# An antibody Fv against a MarR family transcriptional regulator

This site on a MarR family transcriptional regulator from Rhodospirillaceae posed a problem of mixed chemistry. Acidic and basic side chains lay close together across helices and strands, beside a proline-rich N-terminal loop, so a charge that suited one residue risked repelling its neighbour.

Target sequence: MPPPLPTTPVPALVLPQQRLLLQLVAMSGDIAVTHTAPSSILWRTLDECVAQRWVDRTEISPGVYKVTLRPRGRAIARAEEAGAPPGADT

Starting Fv: VH: QVQLVQSGAEVKKPGSSVKVSCKASGGSLSNLVVSWVRQAPGQGLEWMGGIFPLYGKANYAQKFQGRVTITADESTSTAYMELSSLRSEDTAVYYCARLPEKEEGSVRSVWGKGTTVTVSS VL: QSVLTQPPSVSAAPGQKVTISCSGSSSNIGINYVSWYQQLPGTAPKLLIYDDNKRPSGIPDRFSGSKSGTSATLGITGLQTGDEADYYCGTDDASLPWGQVFGGGTKLTVL

Predicted complex (target, then binder):
């Protein structure tokens, strides 16, 4: 396996599916997800957001997880809304 | 409860490389970031880099870019940190650690006991 | 130079209170949770405070954390000689994926 390319410090890149997940949690409040499809795009996206420490994932019963935003995840969700007027959803 | 078990102390000559292992016992590494932090004698904590083992993605502090390689083997639940072109100032204790994680209303922070690497001629 | 600034040392008598400051920026403390670690001589760091102000199980309530803007504070009351240690603040750095930044550490002496 070739070694990973050296990385320079860069701002975290947010992928579209990651942004959508963060926005969903921001709009809906905490969500519950089940661990029934670990290779799914949802679970892969969730794994990535947890690894980035944008969300917390807490098991609340066997195979069921509560997903909550951390401060950085909330900031990312709000940054996408910065270009749109928020008055329509008050 | 997950524990991180690190490989033993190493004495190395300048110009050589060292590879330190960090095995998760009682759990899996795959879905959480594993960080490597070093501490030179009498000095503070210095983050070197980390890896998300599920995807094999590693990121490094700028100071160590080009000299450090962090990898993981999911089948053995083991992460590795390799530091090349060693100098005497690389003498330090090297820790692997997992970020604090919430589990059923509590938090765990897991640090290995550290691996002492001494670089001397 | 550490990214997060801590005083290099603090001291107080047994039974007294001490605070340790940690100063950062809008790209770290300002948008991320702060953790505090205790490092006793010859040991690995131990988590004292997470999510700015919460204590893990087993940490007595005489340890407290707070945050305001881009600064965080660890408070220790009822000082004991066993509290002599190095204390580090730490947080995520928004500019680096899963990057961590630490303070330079504060040596607490109990006189």

Nothing here was made or assayed; all structures and binding outcomes were computed. Residues are numbered sequentially along each chain, not by an antibody scheme. Each variant was compared with the baseline, the best design up to that point.

## The light-chain loops and the helical surface

Introducing light-chain isoleucine 31 to valine and alanine 94 to serine gave looser predicted binding. Both original residues had only grazed the target. Val31 made a backbone hydrogen bond with target Arg72 and Ser94 packed against that arginine, so the contacts did not explain the loss.

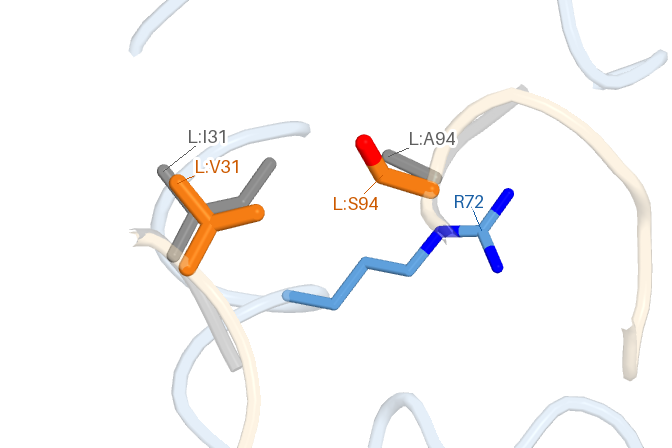
Light-chain isoleucine 31 to valine and alanine 94 to serine by target Arg72, with old side chains gray, new ones orange and target residues blue. Here and below, any dashes link polar atoms that lie close in one sampled model; the description keeps to bonds found in a majority of the models.

Heavy-chain leucine 54 to lysine with light-chain tryptophan 98 to tyrosine was predicted to make binding stronger. Leu54 had hardly reached target Asp47, whereas the long, positive lysine formed a salt bridge with it. Tyr98 packed on target Ala51, which the tryptophan had only brushed, and heavy-chain Tyr55 moved from target Glu48 to pack against and hydrogen-bond with Asp47. Either mutation could have helped, and both entered the baseline.

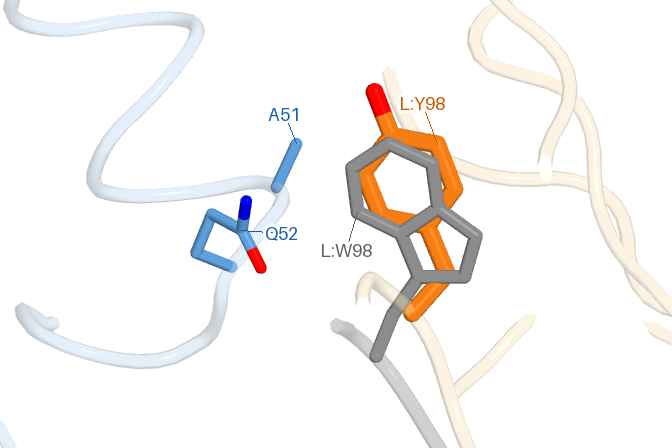
Light-chain tryptophan 98 to tyrosine beside target Ala51 and Gln52.

Heavy-chain leucine 99 to proline with light-chain tyrosine 33 to lysine sharply lowered predicted binding. Leu99 had packed on target Arg53, and Tyr33 on target Arg70 and Pro71. The variant could not be placed reliably on the target. Proline may have distorted CDR-H3, or lysine may have been repelled by Arg70.

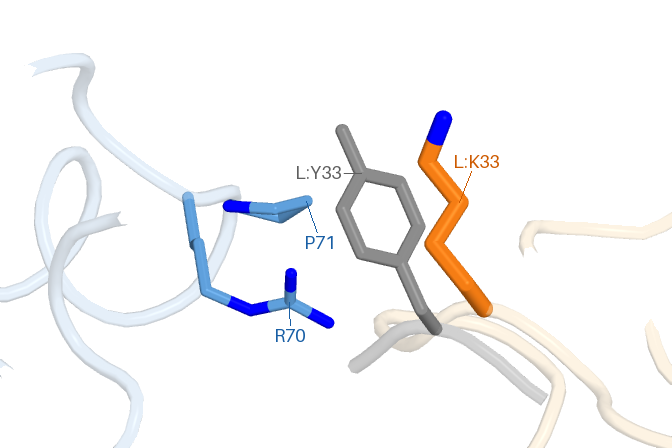
Light-chain tyrosine 33 to lysine beside target Arg70 and Pro71.

## CDR-H2 and its neighbours

Compared with the baseline, the binder carrying heavy-chain lysine 57 to tyrosine showed a gain in predicted affinity. The lysine had held no stable contact. In a shifted pose, the tyrosine packed on target Thr8, Val10 and Glu48 and hydrogen-bonded to Arg44 and Glu48. Heavy-chain Gly56 and Ala58 also formed backbone hydrogen bonds with target Thr8. A broad ring with a polar tip apparently suited this junction of loop and helix, and the mutation was kept.

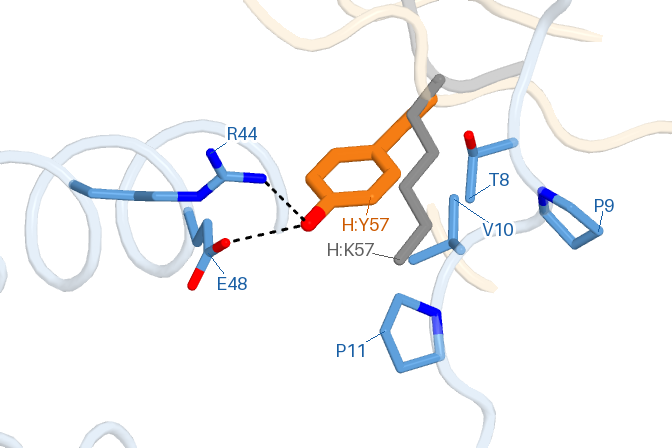
Heavy-chain lysine 57 to tyrosine near target Thr8, Val10, Arg44 and Glu48, with the old binder laid onto the new pose.

When heavy-chain tyrosine 57 to arginine and light-chain isoleucine 31 to phenylalanine were modelled, the complex was destabilized. Arg57 formed a salt bridge with target Glu48, but the pose moved, and the ring's packing and the neighbouring backbone bonds to target Thr8 disappeared. Phe31 kept a backbone bond to target Arg72 while its packing moved to Ala75. The salt bridge probably could not repay the lost loop contacts, though Phe31 may have shared the blame.

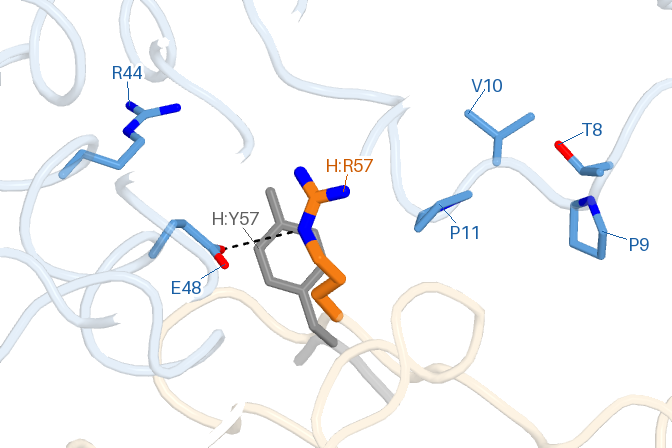
Heavy-chain tyrosine 57 to arginine near target Thr8, Val10, Arg44 and Glu48.

Introducing heavy-chain alanine 58 to threonine and glutamate 101 to glutamine gave tighter predicted binding. Thr58 retained alanine's contacts with target Thr7 and Thr8 and added a backbone bond to Val10, on which heavy-chain Asn59 now packed. Glu101 had lacked a steady partner, whereas glutamine, whose amide can donate hydrogen bonds, reached the backbone of target Val50 and Val55 and packed on Arg53. Heavy-chain Lys102 lost its salt bridge with target Asp56. Both mutations were carried forward, their separate shares unknown.

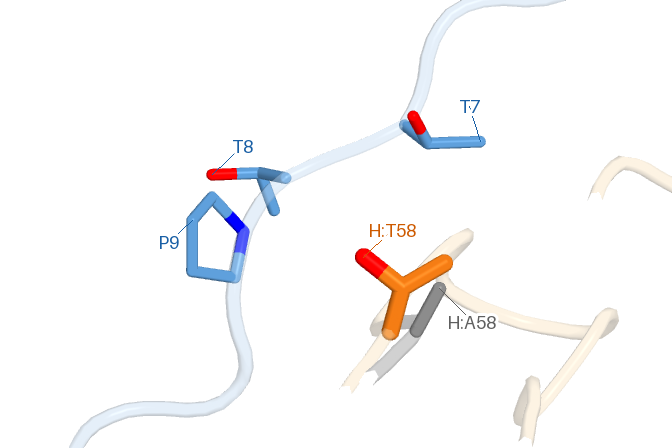
Heavy-chain alanine 58 to threonine beside target Thr7, Thr8 and Pro9.

## The light-chain loops, CDR-H3 and heavy-chain position 55

Light-chain isoleucine 31 to valine, this time alone, was predicted to make binding no different. The shorter side chain stopped packing on target Arg72 but kept the backbone hydrogen bond, suggesting that this packing was worth little.

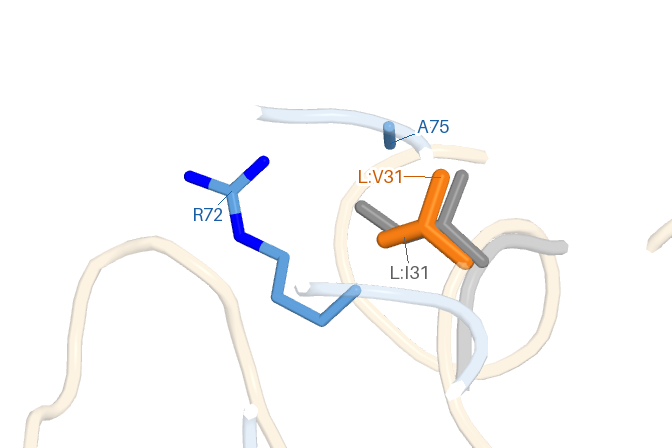
Light-chain isoleucine 31 to valine near target Arg72 and Ala75.

Heavy-chain valine 107 to aspartate with light-chain leucine 96 to serine kept predicted binding steady. Neither position held a lasting contact before or after, which probably explained the tolerance for polar side chains. Contacts around target Arg53 rearranged without net benefit, and the baseline stood.

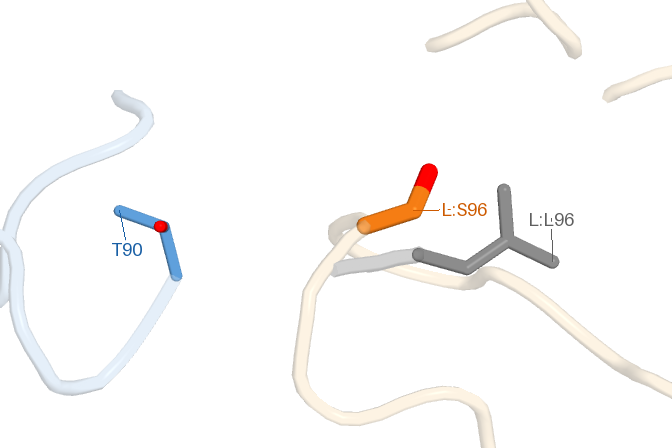
Light-chain leucine 96 to serine with target Thr90.

Relative to the baseline, the binder carrying heavy-chain tyrosine 55 to phenylalanine and glutamate 104 to serine showed essentially no change in predicted affinity. Phe55 lost the hydrogen bond to target Asp47 but still packed on Arg44 and Asp47, and it took up packing on Glu48 as heavy-chain Tyr57 let go. Ser104 removed a like-charge approach to target Glu59. Either these changes were minor or they cancelled.

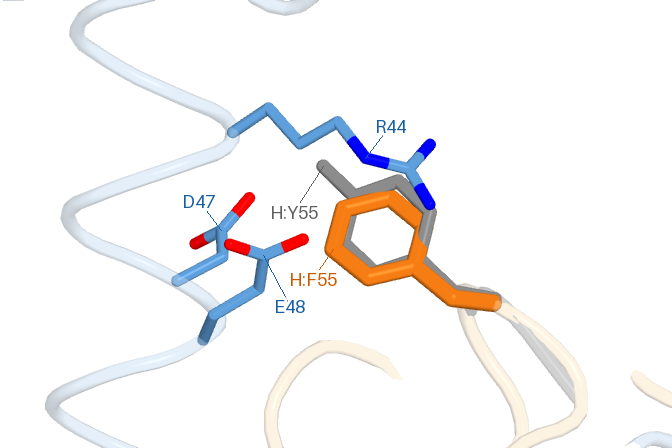
Heavy-chain tyrosine 55 to phenylalanine beside target Arg44, Asp47 and Glu48.

## Heavy-chain positions 56 to 58 and the light-chain loops

When heavy-chain glycine 56 to phenylalanine and light-chain tyrosine 33 to isoleucine were modelled, the complex was strongly destabilized. Phe56 kept the backbone bond to target Thr8 and added packing on Leu5 and Thr7. Ile33 held target Pro71 but lost Arg70, and light-chain Ile31 lost its backbone bond to target Arg72. The loss of a ring that lay against arginine, or of glycine's backbone freedom, could have been responsible.

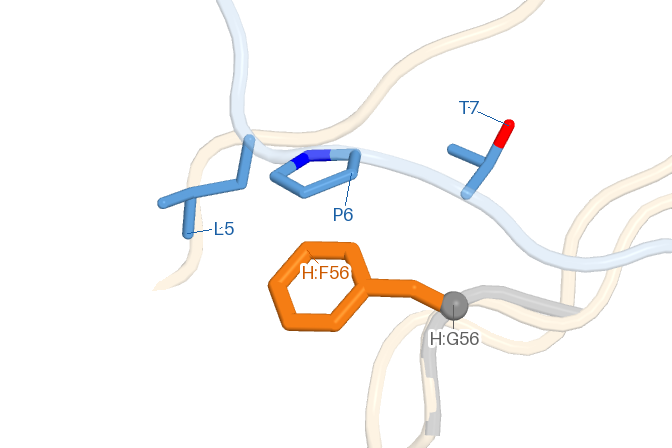
Heavy-chain glycine 56 to phenylalanine beside target Leu5, Pro6 and Thr7.

Introducing heavy-chain tyrosine 57 to threonine gave looser predicted binding. Threonine still hydrogen-bonded to target Glu48, but lost the bond to Arg44 and the packing on Thr8, Val10, Pro11 and Glu48. The pose shifted, pulling heavy-chain Gly56 from target Thr8, and new light-chain contacts with target Ala12 did not compensate. This single mutation suggested that a hydroxyl needed the ring's reach and surface to be useful here.

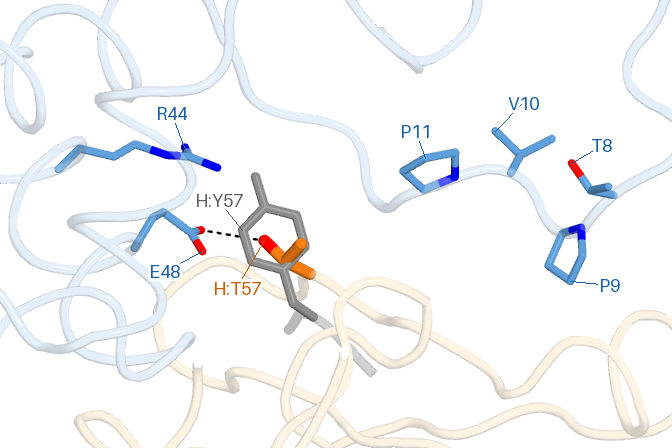
Heavy-chain tyrosine 57 to threonine near target Thr8, Val10, Pro11, Arg44 and Glu48.

Heavy-chain glycine 56 to alanine with light-chain asparagine 32 to tyrosine was predicted to make binding weaker. Ala56 kept the bond to target Thr8 and added packing on Thr7. Tyr32 packed on target Arg72, which asparagine had only skimmed, and CDR-L3 gained bonds to that arginine as light-chain Ile31 lost its own. Both variants replacing Gly56 had fared worse despite added packing, hinting at a need for glycine, but each carried another mutation.

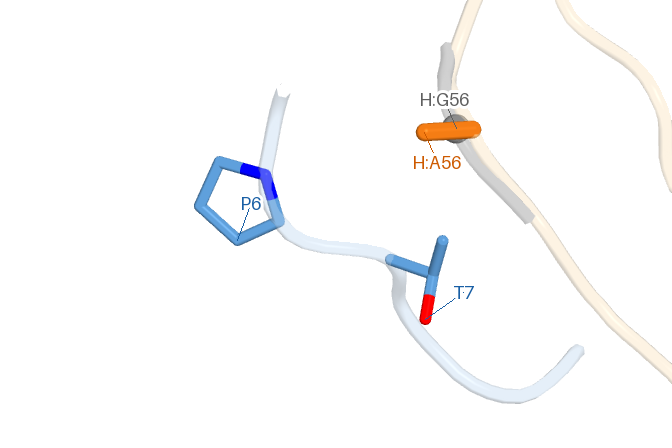
Heavy-chain glycine 56 to alanine beside target Pro6 and Thr7.

Heavy-chain threonine 58 to serine with light-chain tyrosine 98 to glycine greatly lowered predicted binding. Ser58 kept none of threonine's hold on target Thr7, Thr8 and Val10. Gly98 made only glancing contact where tyrosine had packed on target Val10, Ala51 and Gln52 and bonded through its backbone to Arg53. The pose moved and heavy-chain Gly56 and Tyr57 lost contacts with target Thr8, so trimming these side chains probably undermined the wider grip on the loop.

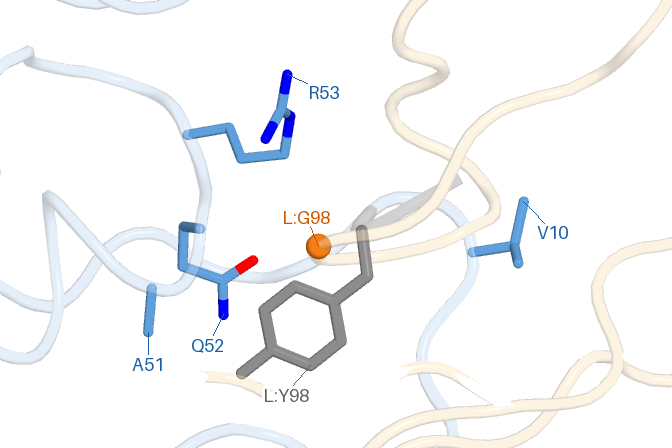
Light-chain tyrosine 98 to glycine near target Val10, Ala51, Gln52 and Arg53.

## The CDR3 and CDR1 loops

Compared with the baseline, the binder carrying only light-chain leucine 96 to serine showed no real change in predicted affinity. Neither residue engaged the target steadily. Heavy-chain Gln101 lost its contacts while other residues picked up target Arg53 and Arg72, suggesting that this region had several comparable arrangements.

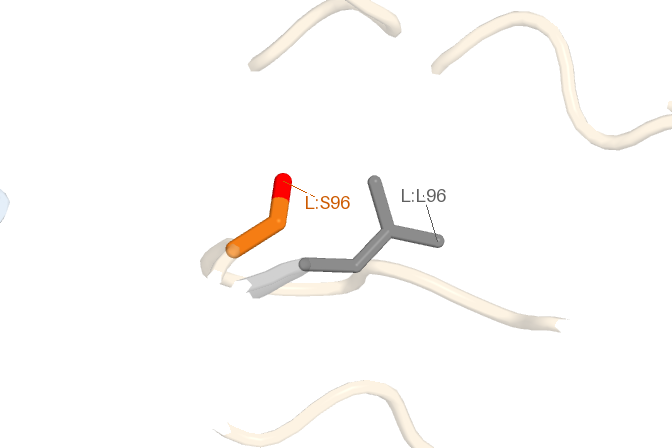
Light-chain leucine 96 to serine, with no target residue close enough to draw.

When heavy-chain glutamine 101 to glutamate and glutamate 104 to proline were modelled, the complex was about as stable as before. Glu101 gave up glutamine's contacts with target Val50, Arg53 and Val55. Pro104 packed on target Thr58 and removed the negative charge near Glu59. Either proline offset the loss or the glutamine had contributed little.

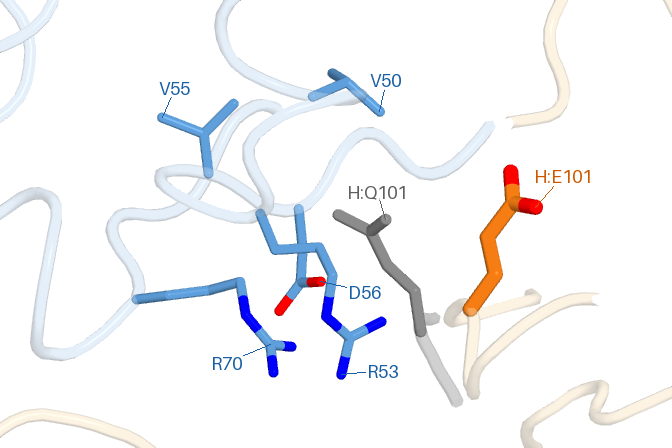
Heavy-chain glutamine 101 to glutamate near target Val50, Arg53 and Val55.

Introducing heavy-chain asparagine 31 to histidine left predicted binding steady. Asparagine had been at the fringe of target Asp47 and Arg57, and histidine found no stable partner, so little seemed to be at stake.

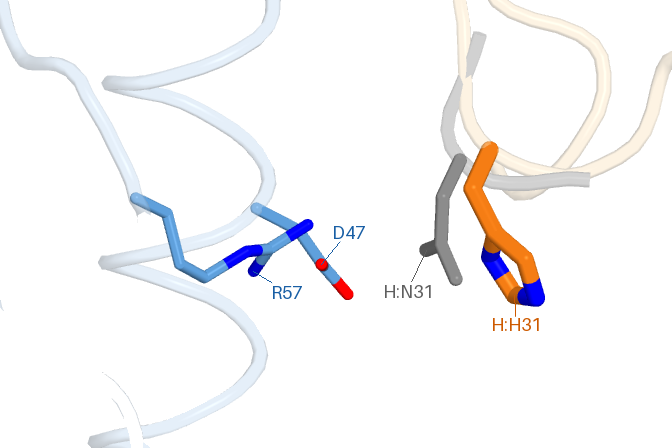
Heavy-chain asparagine 31 to histidine near target Asp47 and Arg57.

Heavy-chain glutamate 104 to threonine with light-chain asparagine 32 to tryptophan was predicted to make binding much weaker. Glu104 had sat near target Glu59, and Asn32 just within reach of target Pro71 and Arg72. No dependable pose emerged to show the new contacts. Variants with serine or proline at 104 had been tolerated, unlike the one with tyrosine at 32, so crowding by tryptophan was the likelier, though unproven, cause.

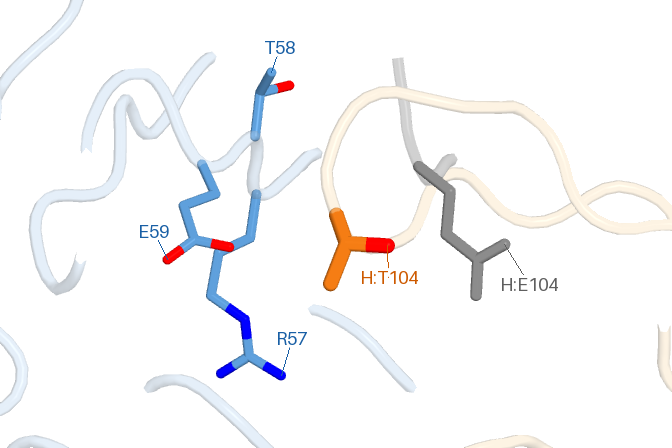
Heavy-chain glutamate 104 to threonine near target Arg57, Thr58 and Glu59.

## The interface as a whole

The best design carried heavy-chain leucine 54 to lysine, lysine 57 to tyrosine, alanine 58 to threonine and glutamate 101 to glutamine, plus light-chain tryptophan 98 to tyrosine. Its predicted binding was far better than that of the starting Fv, and its interface was modelled with confidence.

Final Fv: VH: QVQLVQSGAEVKKPGSSVKVSCKASGGSLSNLVVSWVRQAPGQGLEWMGGIFPKYGYTNYAQKFQGRVTITADESTSTAYMELSSLRSEDTAVYYCARLPQKEEGSVRSVWGKGTTVTVSS VL: QSVLTQPPSVSAAPGQKVTISCSGSSSNIGINYVSWYQQLPGTAPKLLIYDDNKRPSGIPDRFSGSKSGTSATLGITGLQTGDEADYYCGTDDASLPYGQVFGGGTKLTVL

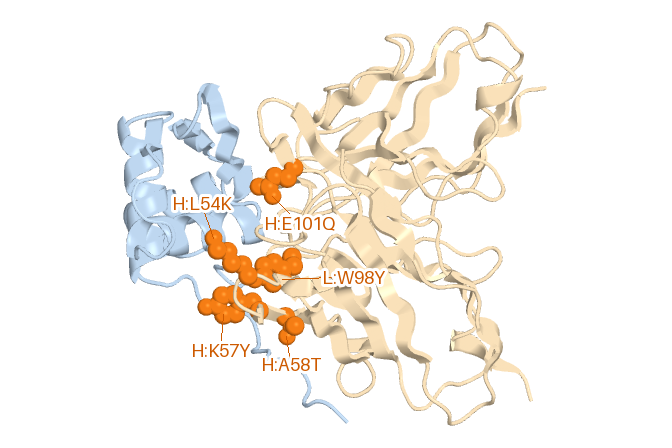
The final complex, with the target pale blue, the binder pale orange and side chains that differ from the start as orange spheres.

The predictions favored a binder that held the target's N-terminal loop and the Arg44 to Gln52 helix together. The clearest preference was tyrosine at heavy-chain 57, whose ring and hydroxyl spanned both. Around it, the favored CDR-H2 had a positive side chain at 54 for target Asp47, an aromatic ring at 55, and glycine at 56 and threonine at 58 pairing with the loop's backbone. Light-chain Tyr98 covered target Val10, Ala51 and Gln52, light-chain Tyr33 lay on target Arg70 and Pro71, and heavy-chain Leu99 packed on target Arg53. Support for these surrounding positions came from paired mutations and was less certain.

Heavy-chain 31, 101, 104 and 107 and light-chain 31 and 96 each accepted some substitution without predicted benefit. The predictions argued against giving up the ring at heavy-chain 57, even for a salt bridge, and more tentatively against replacing either light-chain tyrosine, adding a side chain at heavy-chain 56, or placing a large aromatic residue at light-chain 32.